The target is the transcription antitermination protein NusB from a Gammaproteobacteria bacterium.

Target sequence: MNKPSSSVAQSSPRHRRQSRRVLLQAIYQWDMAGSTEKDMVQFFTDEGSLDKADKRYFHDCLHGVMRGVKDLDRAFEPYLDRTLSELNPVERSCLRAGCYELIEREDVPFKVIINEWVDLAKLFGAQDSYRYINAVLDAVARTAREREE

Starting minibinder sequence: ERERERERQEFFRELAFNLIKFFLKKVRKKSTPEEIEKEKKSLQRRLEEIAKEGLDDDFKSAVEYVEELIEKLKKEREEKQ

Predicted structure:
Amino acid sequence: MNKPSSSVAQSSPRHRRQSRRVLLQAIYQWDMAGSTEKDMVQFFTDEGSLDKADKRYFHDCLHGVMRGVKDLDRAFEPYLDRTLSELNPVERSCLRAGCYELIEREDVPFKVIINEWVDLAKLFGAQDSYRYINAVLDAVARTAREREE
Amino acid sequence: ERERERERQEFFRELAFNLIKFFLKKVRKKSTPEEIEKEKKSLQRRLEEIAKEGLDDDFKSAVEYVEELIEKLKKEREEKQ
Repeated sequence: MNKPSSSVAQSSPRHRRQSRRVLLQAIYQWDMAGSTEKDMVQFFTDEGSLDKADKRYFHDCLHGVMRGVKDLDRAFEPYLDRTLSELNPVERSCLRAGCYELIEREDVPFKVIINEWVDLAKLFGAQDSYRYINAVLDAVARTAREREE
Repeated sequence: ERERERERQEFFRELAFNLIKFFLKKVRKKSTPEEIEKEKKSLQRRLEEIAKEGLDDDFKSAVEYVEELIEKLKKEREEKQ
């Protein structure tokens, strides 16, 4: 007997951690090479990179960053000690994605968001980039998550 | 540490191959030789930037091989016009 289709997305800390890792690659690639949103989403779907990820979470975040990048940059830019273009591409990608989550993903505690993006910056960013990412995202969170303590 | 560096190299290696795969899917049967050449030069620039992350010689050789395959594809498209 056929079962009805389900739209429930996979959602666990491990799946979302993989989503963020792939998201960092996607935003980096988009920042460096440009592309349409459709081509980016289809590409990462077809490659199987999302097989162990929360696909809906990835798609939501990628869509939000690509469509809202100017508003995201405005949200964190006041806290930078250099220009947007002077940021290392990994740093810029982490800030864009982390800022999106802080503003738009109220279902995720802000400390989790910051820790996850700081961890990625530790792995893939320049030396000490993670301290910079932590400071900037913490500042964004004070405004975006003011009511969450 | 060594484990962190290995993971970092894997990340950028994946990113480089993803750029190559994205290029191959983007330059499909409808692309002109001029469009392919423009996209190839952009890809080469991006791969050089990623290579600065200290990727090993085995990876660099694999990337060069894929770039040679891209040149073969472009040449075949020109000959089958």

Every structure here, and every gain, loss or tie in binding, is computed rather than measured.

The starting design is our first reference, and the first variant makes three replacements in it: Phe11Gln, Glu14Gly and Glu49Met. On the binder's first helix, Phe11 lies against target Arg21, Leu24, Gln25 and Phe124, while Glu14 forms a salt bridge with Arg21. On its second helix, Glu49 touches target Met32. Set against the reference, the variant has far inferior predicted binding. No reliable pose emerges, but losing an aromatic ring and a charge pair together is a plausible cause.

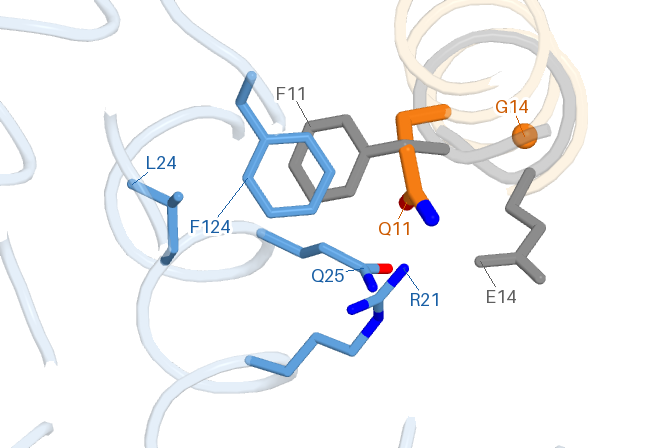
Phe11Gln and Glu14Gly beside target Arg21, Leu24, Gln25 and Phe124, with old side chains gray, new ones orange and target residues blue. In every panel, a dashed line is a polar contact in that particular model; the discussion ignores those that don't recur across predictions.

Glu7Phe replaces a first-helix glutamate that rests on target Phe124. When it is applied, binding is expected to weaken. The binder cannot be placed with confidence, so contacts offer no explanation.

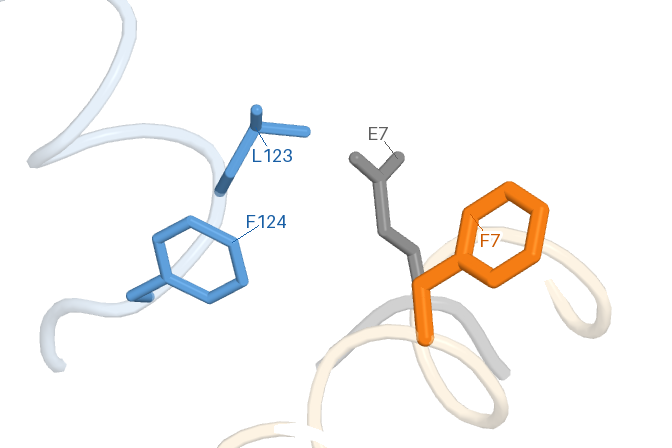
Glu7Phe beside target Leu123 and Phe124.

Now take Arg8Gln, Phe11Trp and Glu14Arg. Binder Arg8 hydrogen-bonds to the backbone of target Phe124, while binder Phe11 and Glu14 both meet target Arg21 and Gln25. The prediction versus the reference: weaker. The pose is uncertain, though tryptophan may be too bulky, and the new arginine may repel target Arg21.

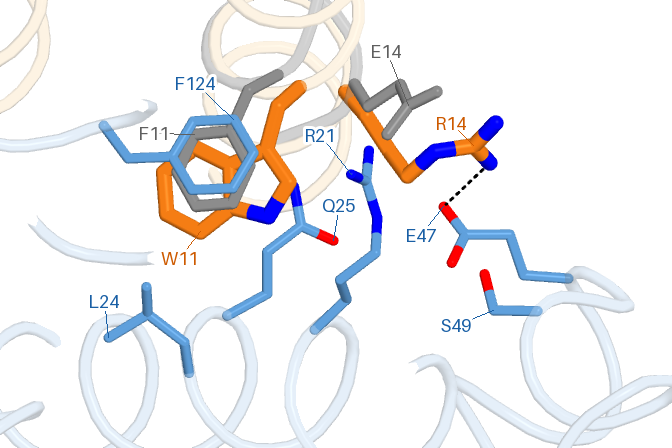
Phe11Trp and Glu14Arg near target Arg21, Leu24, Gln25 and Phe124.

Leu15Phe, Leu19Val and Ile50Leu reshape three hydrophobic side chains. Leu15 sits on target Gln25 and Tyr28, Leu19 on target Gln29, and Ile50 grazes target Tyr28. Modelled affinity sinks below the reference. Phe15 keeps the same partners and Leu50 remains peripheral, but Val19 hardly reaches target Gln29, so its shorter side chain may contribute.

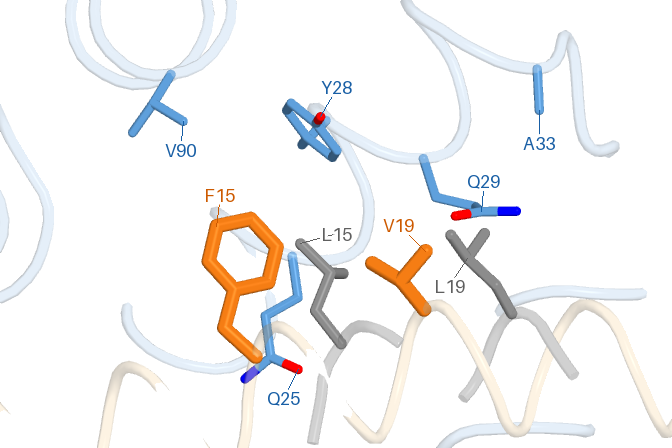
Leu15Phe and Leu19Val near target Gln25, Tyr28 and Gln29.

Consider Arg8Gln, Leu15Asn and Arg46Glu. The two arginines hydrogen-bond to the target backbone, at Phe124 and Met32 respectively, and Leu15 covers target Gln25 and Tyr28. Computed binding proves inferior to the reference. Without a dependable pose, we can only suspect that polar asparagine is a poor substitute for leucine against a tyrosine ring.

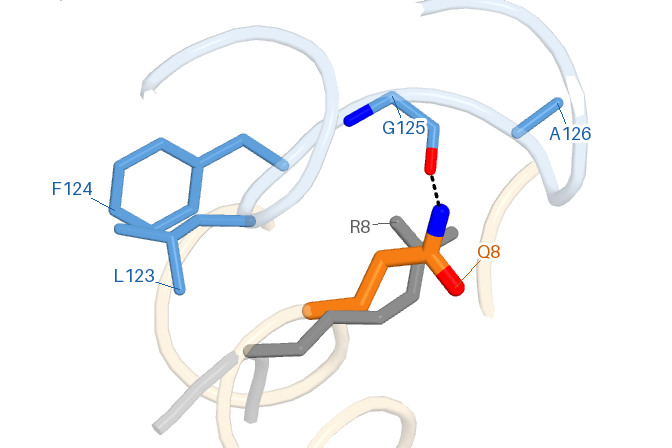
Arg8Gln beside target Leu123, Phe124, Gly125 and Ala126.

Lys21His alters a first-helix lysine that lies on target Phe43 and pairs with target Glu47. With this replacement, predicted binding persists about unchanged, and the reference stays. Histidine keeps the Phe43 contact without the salt bridge, suggesting that this charge pair adds little.

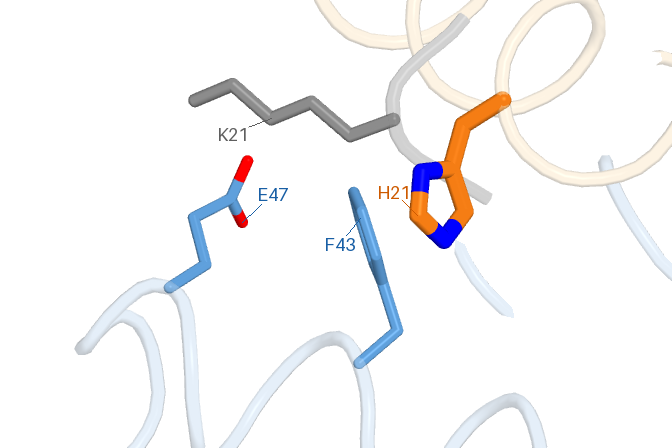
Lys21His beside target Phe43 and Glu47.

Phe11Leu, Asn18His and Phe22Val run along the first helix. Phe11 occupies the patch around target Leu24, Asn18 touches target Phe43, and Phe22 spans target Ser35, Asp39, Met40 and Phe43. The estimate versus the reference: far weaker. No trustworthy pose results; the smaller leucine and valine probably cannot cover what the two rings did.

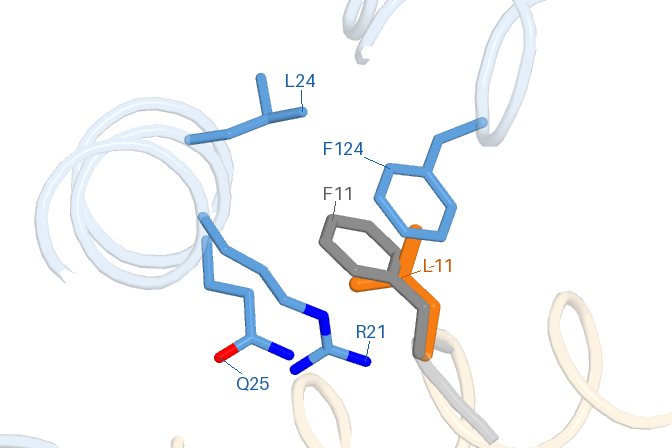
Phe11Leu, laid onto the earlier design's pose, with target Arg21, Leu24, Gln25 and Phe124.

The next variant combines Glu7Leu, Phe11Ile and Leu19Ile. Glu7 and Phe11 share target Phe124, and Leu19 meets target Gln29. Predicted affinity falls far below the reference, with no settled pose. Loss of the ring is again a suspect, and isoleucine, which branches near the backbone, also suits helices less well than leucine.

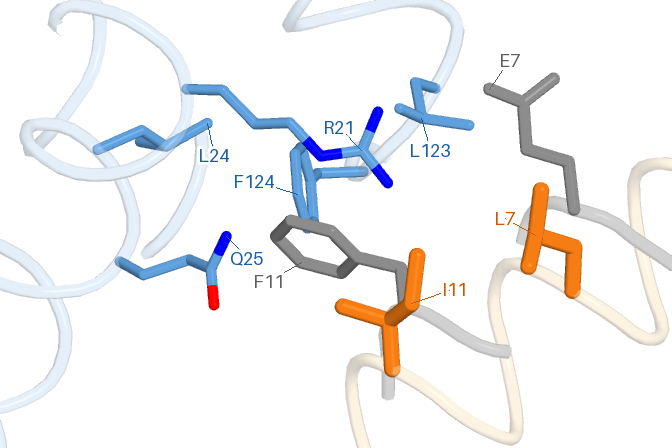
Phe11Ile and Glu7Leu near target Arg21, Leu24, Leu123 and Phe124.

Arg46Glu now appears alone, removing the second-helix arginine that touches target Met32 and bonds to its backbone. Set against the reference, its predicted binding is superior, and it becomes the new reference. Glu46 rests on target Met32 and Ala33, binder Ile50 settles onto target Tyr28, and binder Glu53 hydrogen-bonds to target Asn88. The second helix seems to sit better. This also suggests that the earlier loss involving Arg46Glu came from Arg8Gln, Leu15Asn or both.

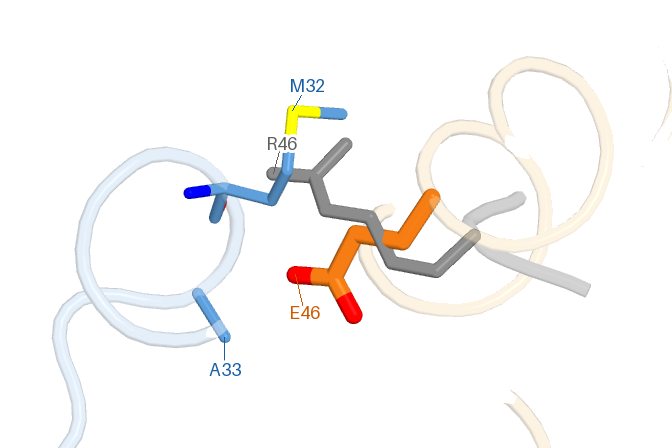
Arg46Glu beside target Met32 and Ala33.

To this design we add Arg8Ala, Leu15Phe and Glu46Met. Here Arg8 touches target Phe124, Leu15 target Gln25 and Tyr28, and Glu46 target Met32 and Ala33. Binding is expected to strengthen, and all three replacements carry forward. The pose shifts: Ala8 meets target Leu123, Phe15 keeps leucine's partners, and Met46 extends over target Tyr28, Gln29, Met32 and Ala33, with a backbone hydrogen bond to Tyr28. Flexible, nonpolar methionine plausibly suits this largely hydrophobic patch, although the credit cannot be divided.

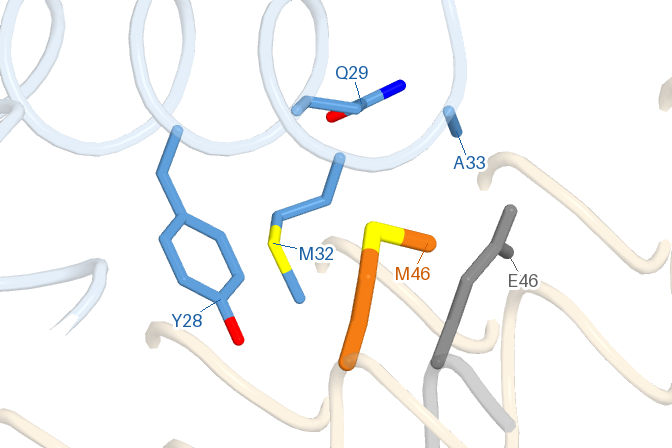
Glu46Met beside target Tyr28, Gln29, Met32 and Ala33.

Gln44Lys, Met46Leu and Glu53Ile all lie on the second helix. Gln44 has no lasting target contact, Met46 covers the patch just described, and Glu53 touches target Phe124 while hydrogen-bonding to target Asn88 and the Gly125 backbone. The prediction versus the reference: weaker. Lys44 finds no steady partner, Leu46 loses target Gln29, and Ile53 keeps only target Phe124. Reduced packing and uncompensated hydrogen bonds may both matter.

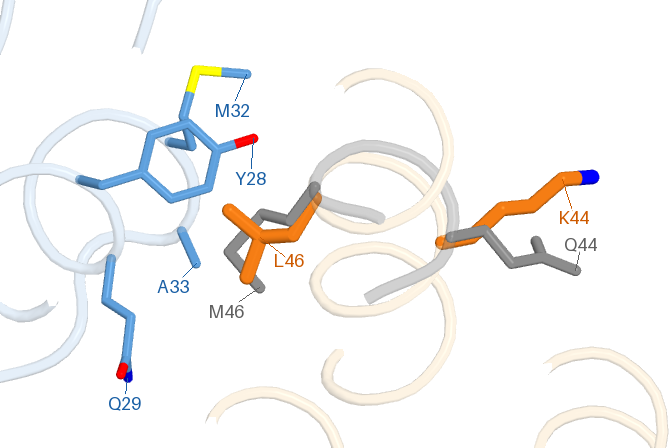
Met46Leu and Gln44Lys with target Tyr28, Gln29, Met32 and Ala33.

Glu7Phe returns in the shifted pose, where Glu7 lies against target Leu123. Modelled affinity drops below the reference. The ring makes no stable contact with the target, so the variant apparently trades a useful contact for idle hydrophobic surface.

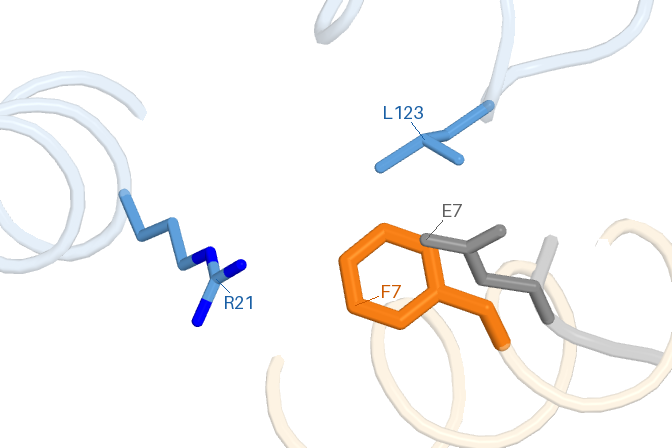
Glu7Phe with target Arg21 and Leu123.

Next come Phe11Arg, Ser42Asn and Arg45Ala. Phe11 now nestles among target Arg21, Leu24, Leu120 and Leu123, Ser42 brushes target Ala33, and Arg45 bonds to the backbone of target Met32. Computed binding is far inferior to the reference. The pose is unresolved, but a positive charge among leucines and beside another arginine is likely to be costly.

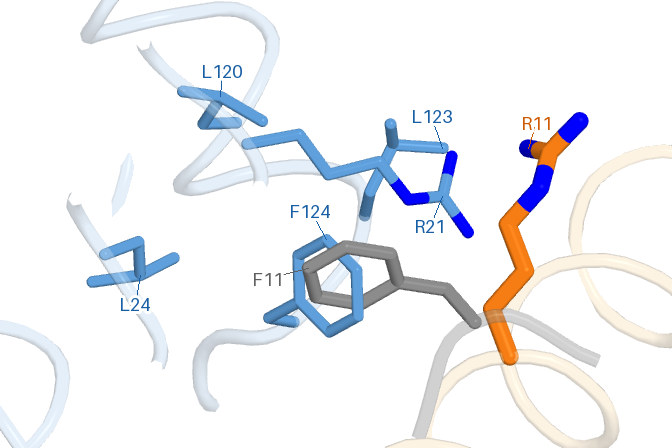
Phe11Arg near target Arg21, Leu24, Leu120 and Leu123.

Leu19Asn, Ile50Phe and Glu53Leu change the residues touching, respectively, target Gln29, Tyr28, and the group of Asn88, Phe124 and Gly125. When they are applied, binding is expected to weaken greatly. Asn19 scarcely reaches the target, Phe50 stays on Tyr28, and Leu53 touches only Asn88, without hydrogen bonds. The larger ring probably cannot repay what positions 19 and 53 lose.

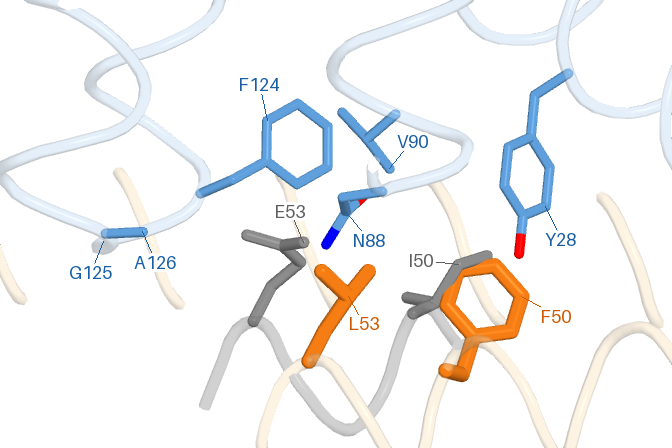
Glu53Leu and Ile50Phe near target Tyr28, Asn88, Phe124 and Gly125.

Take Phe11Tyr, Phe22Glu and Arg45Ala. Phe11 faces the target's leucine cluster, Phe22 spans target Gln29, Ser35, Asp39, Met40 and Phe43, and Arg45 bonds to target Met32. The estimate versus the reference: far weaker. Tyr11 remains well surrounded and hydrogen-bonds to the backbone of target Arg21, but Glu22 retains only target Phe43, and Ala45 loses the backbone bond. Replacing a broad ring with an acid near target Asp39 is a likely cause, though it is not isolated.

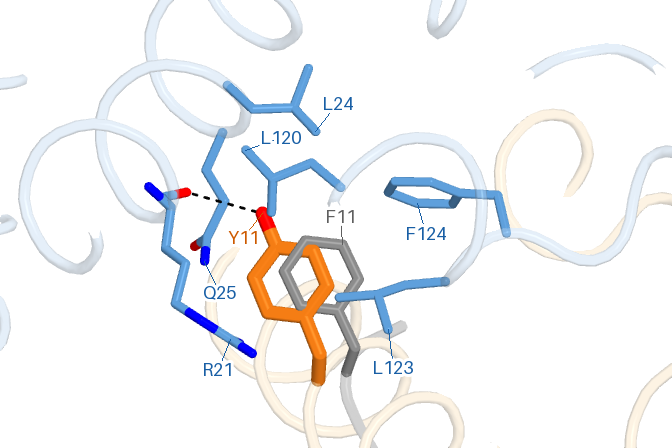
Phe11Tyr near target Arg21, Leu24, Leu120 and Leu123.

Another variant joins Phe23Asn, Arg45Lys and Glu53Ile. Phe23 touches target Ala33, Arg45 bonds to target Met32, and Glu53 to target Asn88 and Gly125. Predicted affinity rises above the reference, which this variant replaces. Asn23 hydrogen-bonds to target Gln29, while Lys45 only skims the surface. Ile53 fits against target Asn88, Val90, Glu91 and Phe124, and its backbone bonds to that of target Gly125 and Ala126. Nonpolar packing and backbone pairing may together explain the gain. Note that Glu53Ile also appears in an earlier losing variant without most of these contacts, so any benefit seems to depend on context.

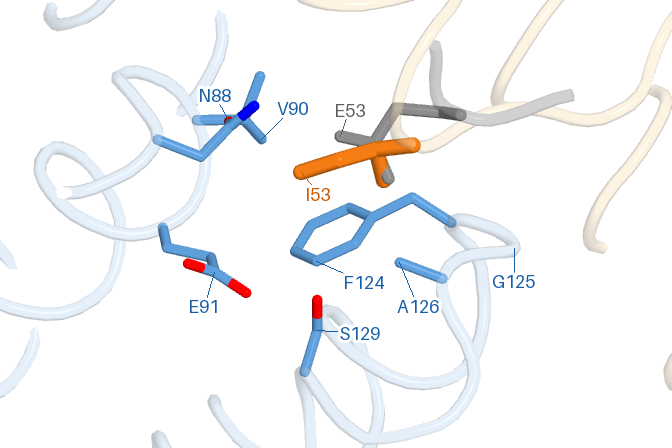
Glu53Ile near target Asn88, Val90, Glu91, Phe124, Gly125 and Ala126.

Now consider Phe22Ala, Leu43Ala and Met46Leu. Phe22 covers the surface around target Met40 and Phe43, binder Leu43 has no steady partner on the target, and Met46 lies on target Tyr28, Met32 and Ala33. Set against the reference, modelled binding is far inferior, and no clear pose is found. Alanine probably leaves the ring's patch bare, and trimming Leu43 might loosen the binder's own fold.

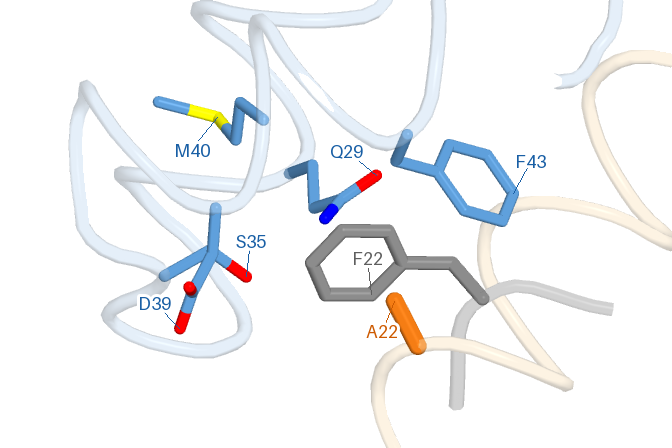
Phe22Ala beside target Gln29, Ser35, Asp39, Met40 and Phe43.

Asn18Gly removes a side chain that hydrogen-bonds to target Gln25 and touches target Phe43 and Phe44. When it is applied, binding is expected to weaken. Glycine hardly reaches the target, and binder Glu14 also loses its bonds to target Arg21 and Gln25. Asparagine may support this polar network, and glycine may also make the helix less stable.

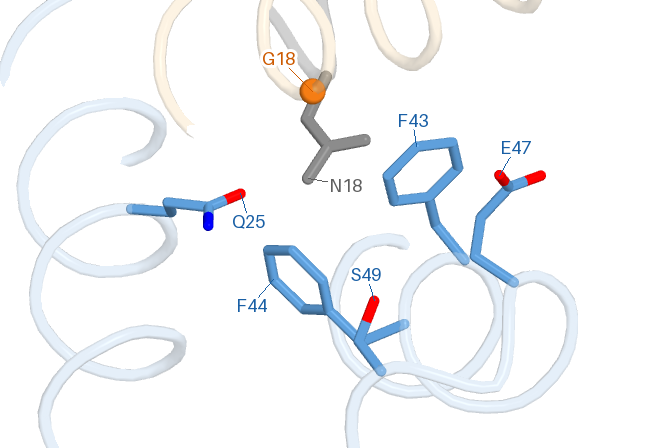
Asn18Gly near target Gln25, Phe43 and Phe44.

The best design overall is the variant that introduces Phe23Asn, Arg45Lys and Glu53Ile. Relative to the start it also carries Arg8Ala, Leu15Phe and Arg46Met, and it is predicted to bind far better, with a confidently modelled interface.

Final sequence: EREREREAQEFFREFAFNLIKFNLKKVRKKSTPEEIEKEKKSLQKMLEEIAKIGLDDDFKSAVEYVEELIEKLKKEREEKQ

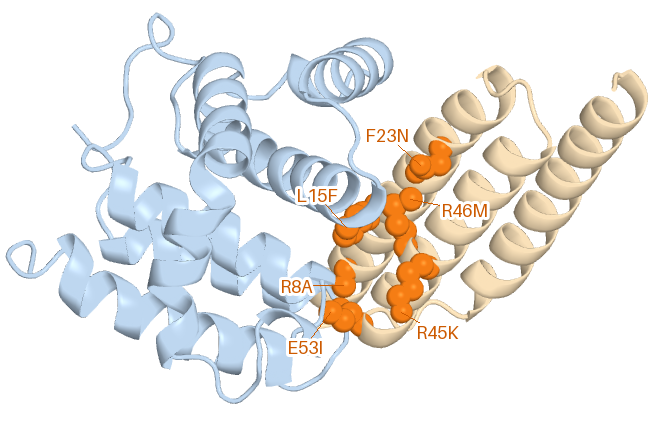
The final complex, with the target pale blue, the binder pale orange and side chains that differ from the start as orange spheres.

Against NusB, the predictions favor a first helix with two aromatic anchors: Phe11 among target Leu24, Leu120 and Leu123, and Phe22 across target Met40 and Phe43. Every variant replacing either fares worse, though always with other replacements present. Between them, the models favor hydrophobic residues at binder positions 15 and 19 against target Tyr28, with polar Glu14 and Asn18 serving the patch at target Arg21 and Gln25. Binder Asn23 adds a hydrogen bond to target Gln29.

On the second helix, the favored combination puts methionine at 46 over target Tyr28, Met32 and Ala33, isoleucine at 50 on Tyr28, and isoleucine at 53 between target Val90 and the Phe124 loop. The salt bridge from binder Lys21 appears dispensable. The predictions argue against shrinking or charging the aromatic anchors, shortening Leu19, placing glycine at 18, or putting phenylalanine at 7.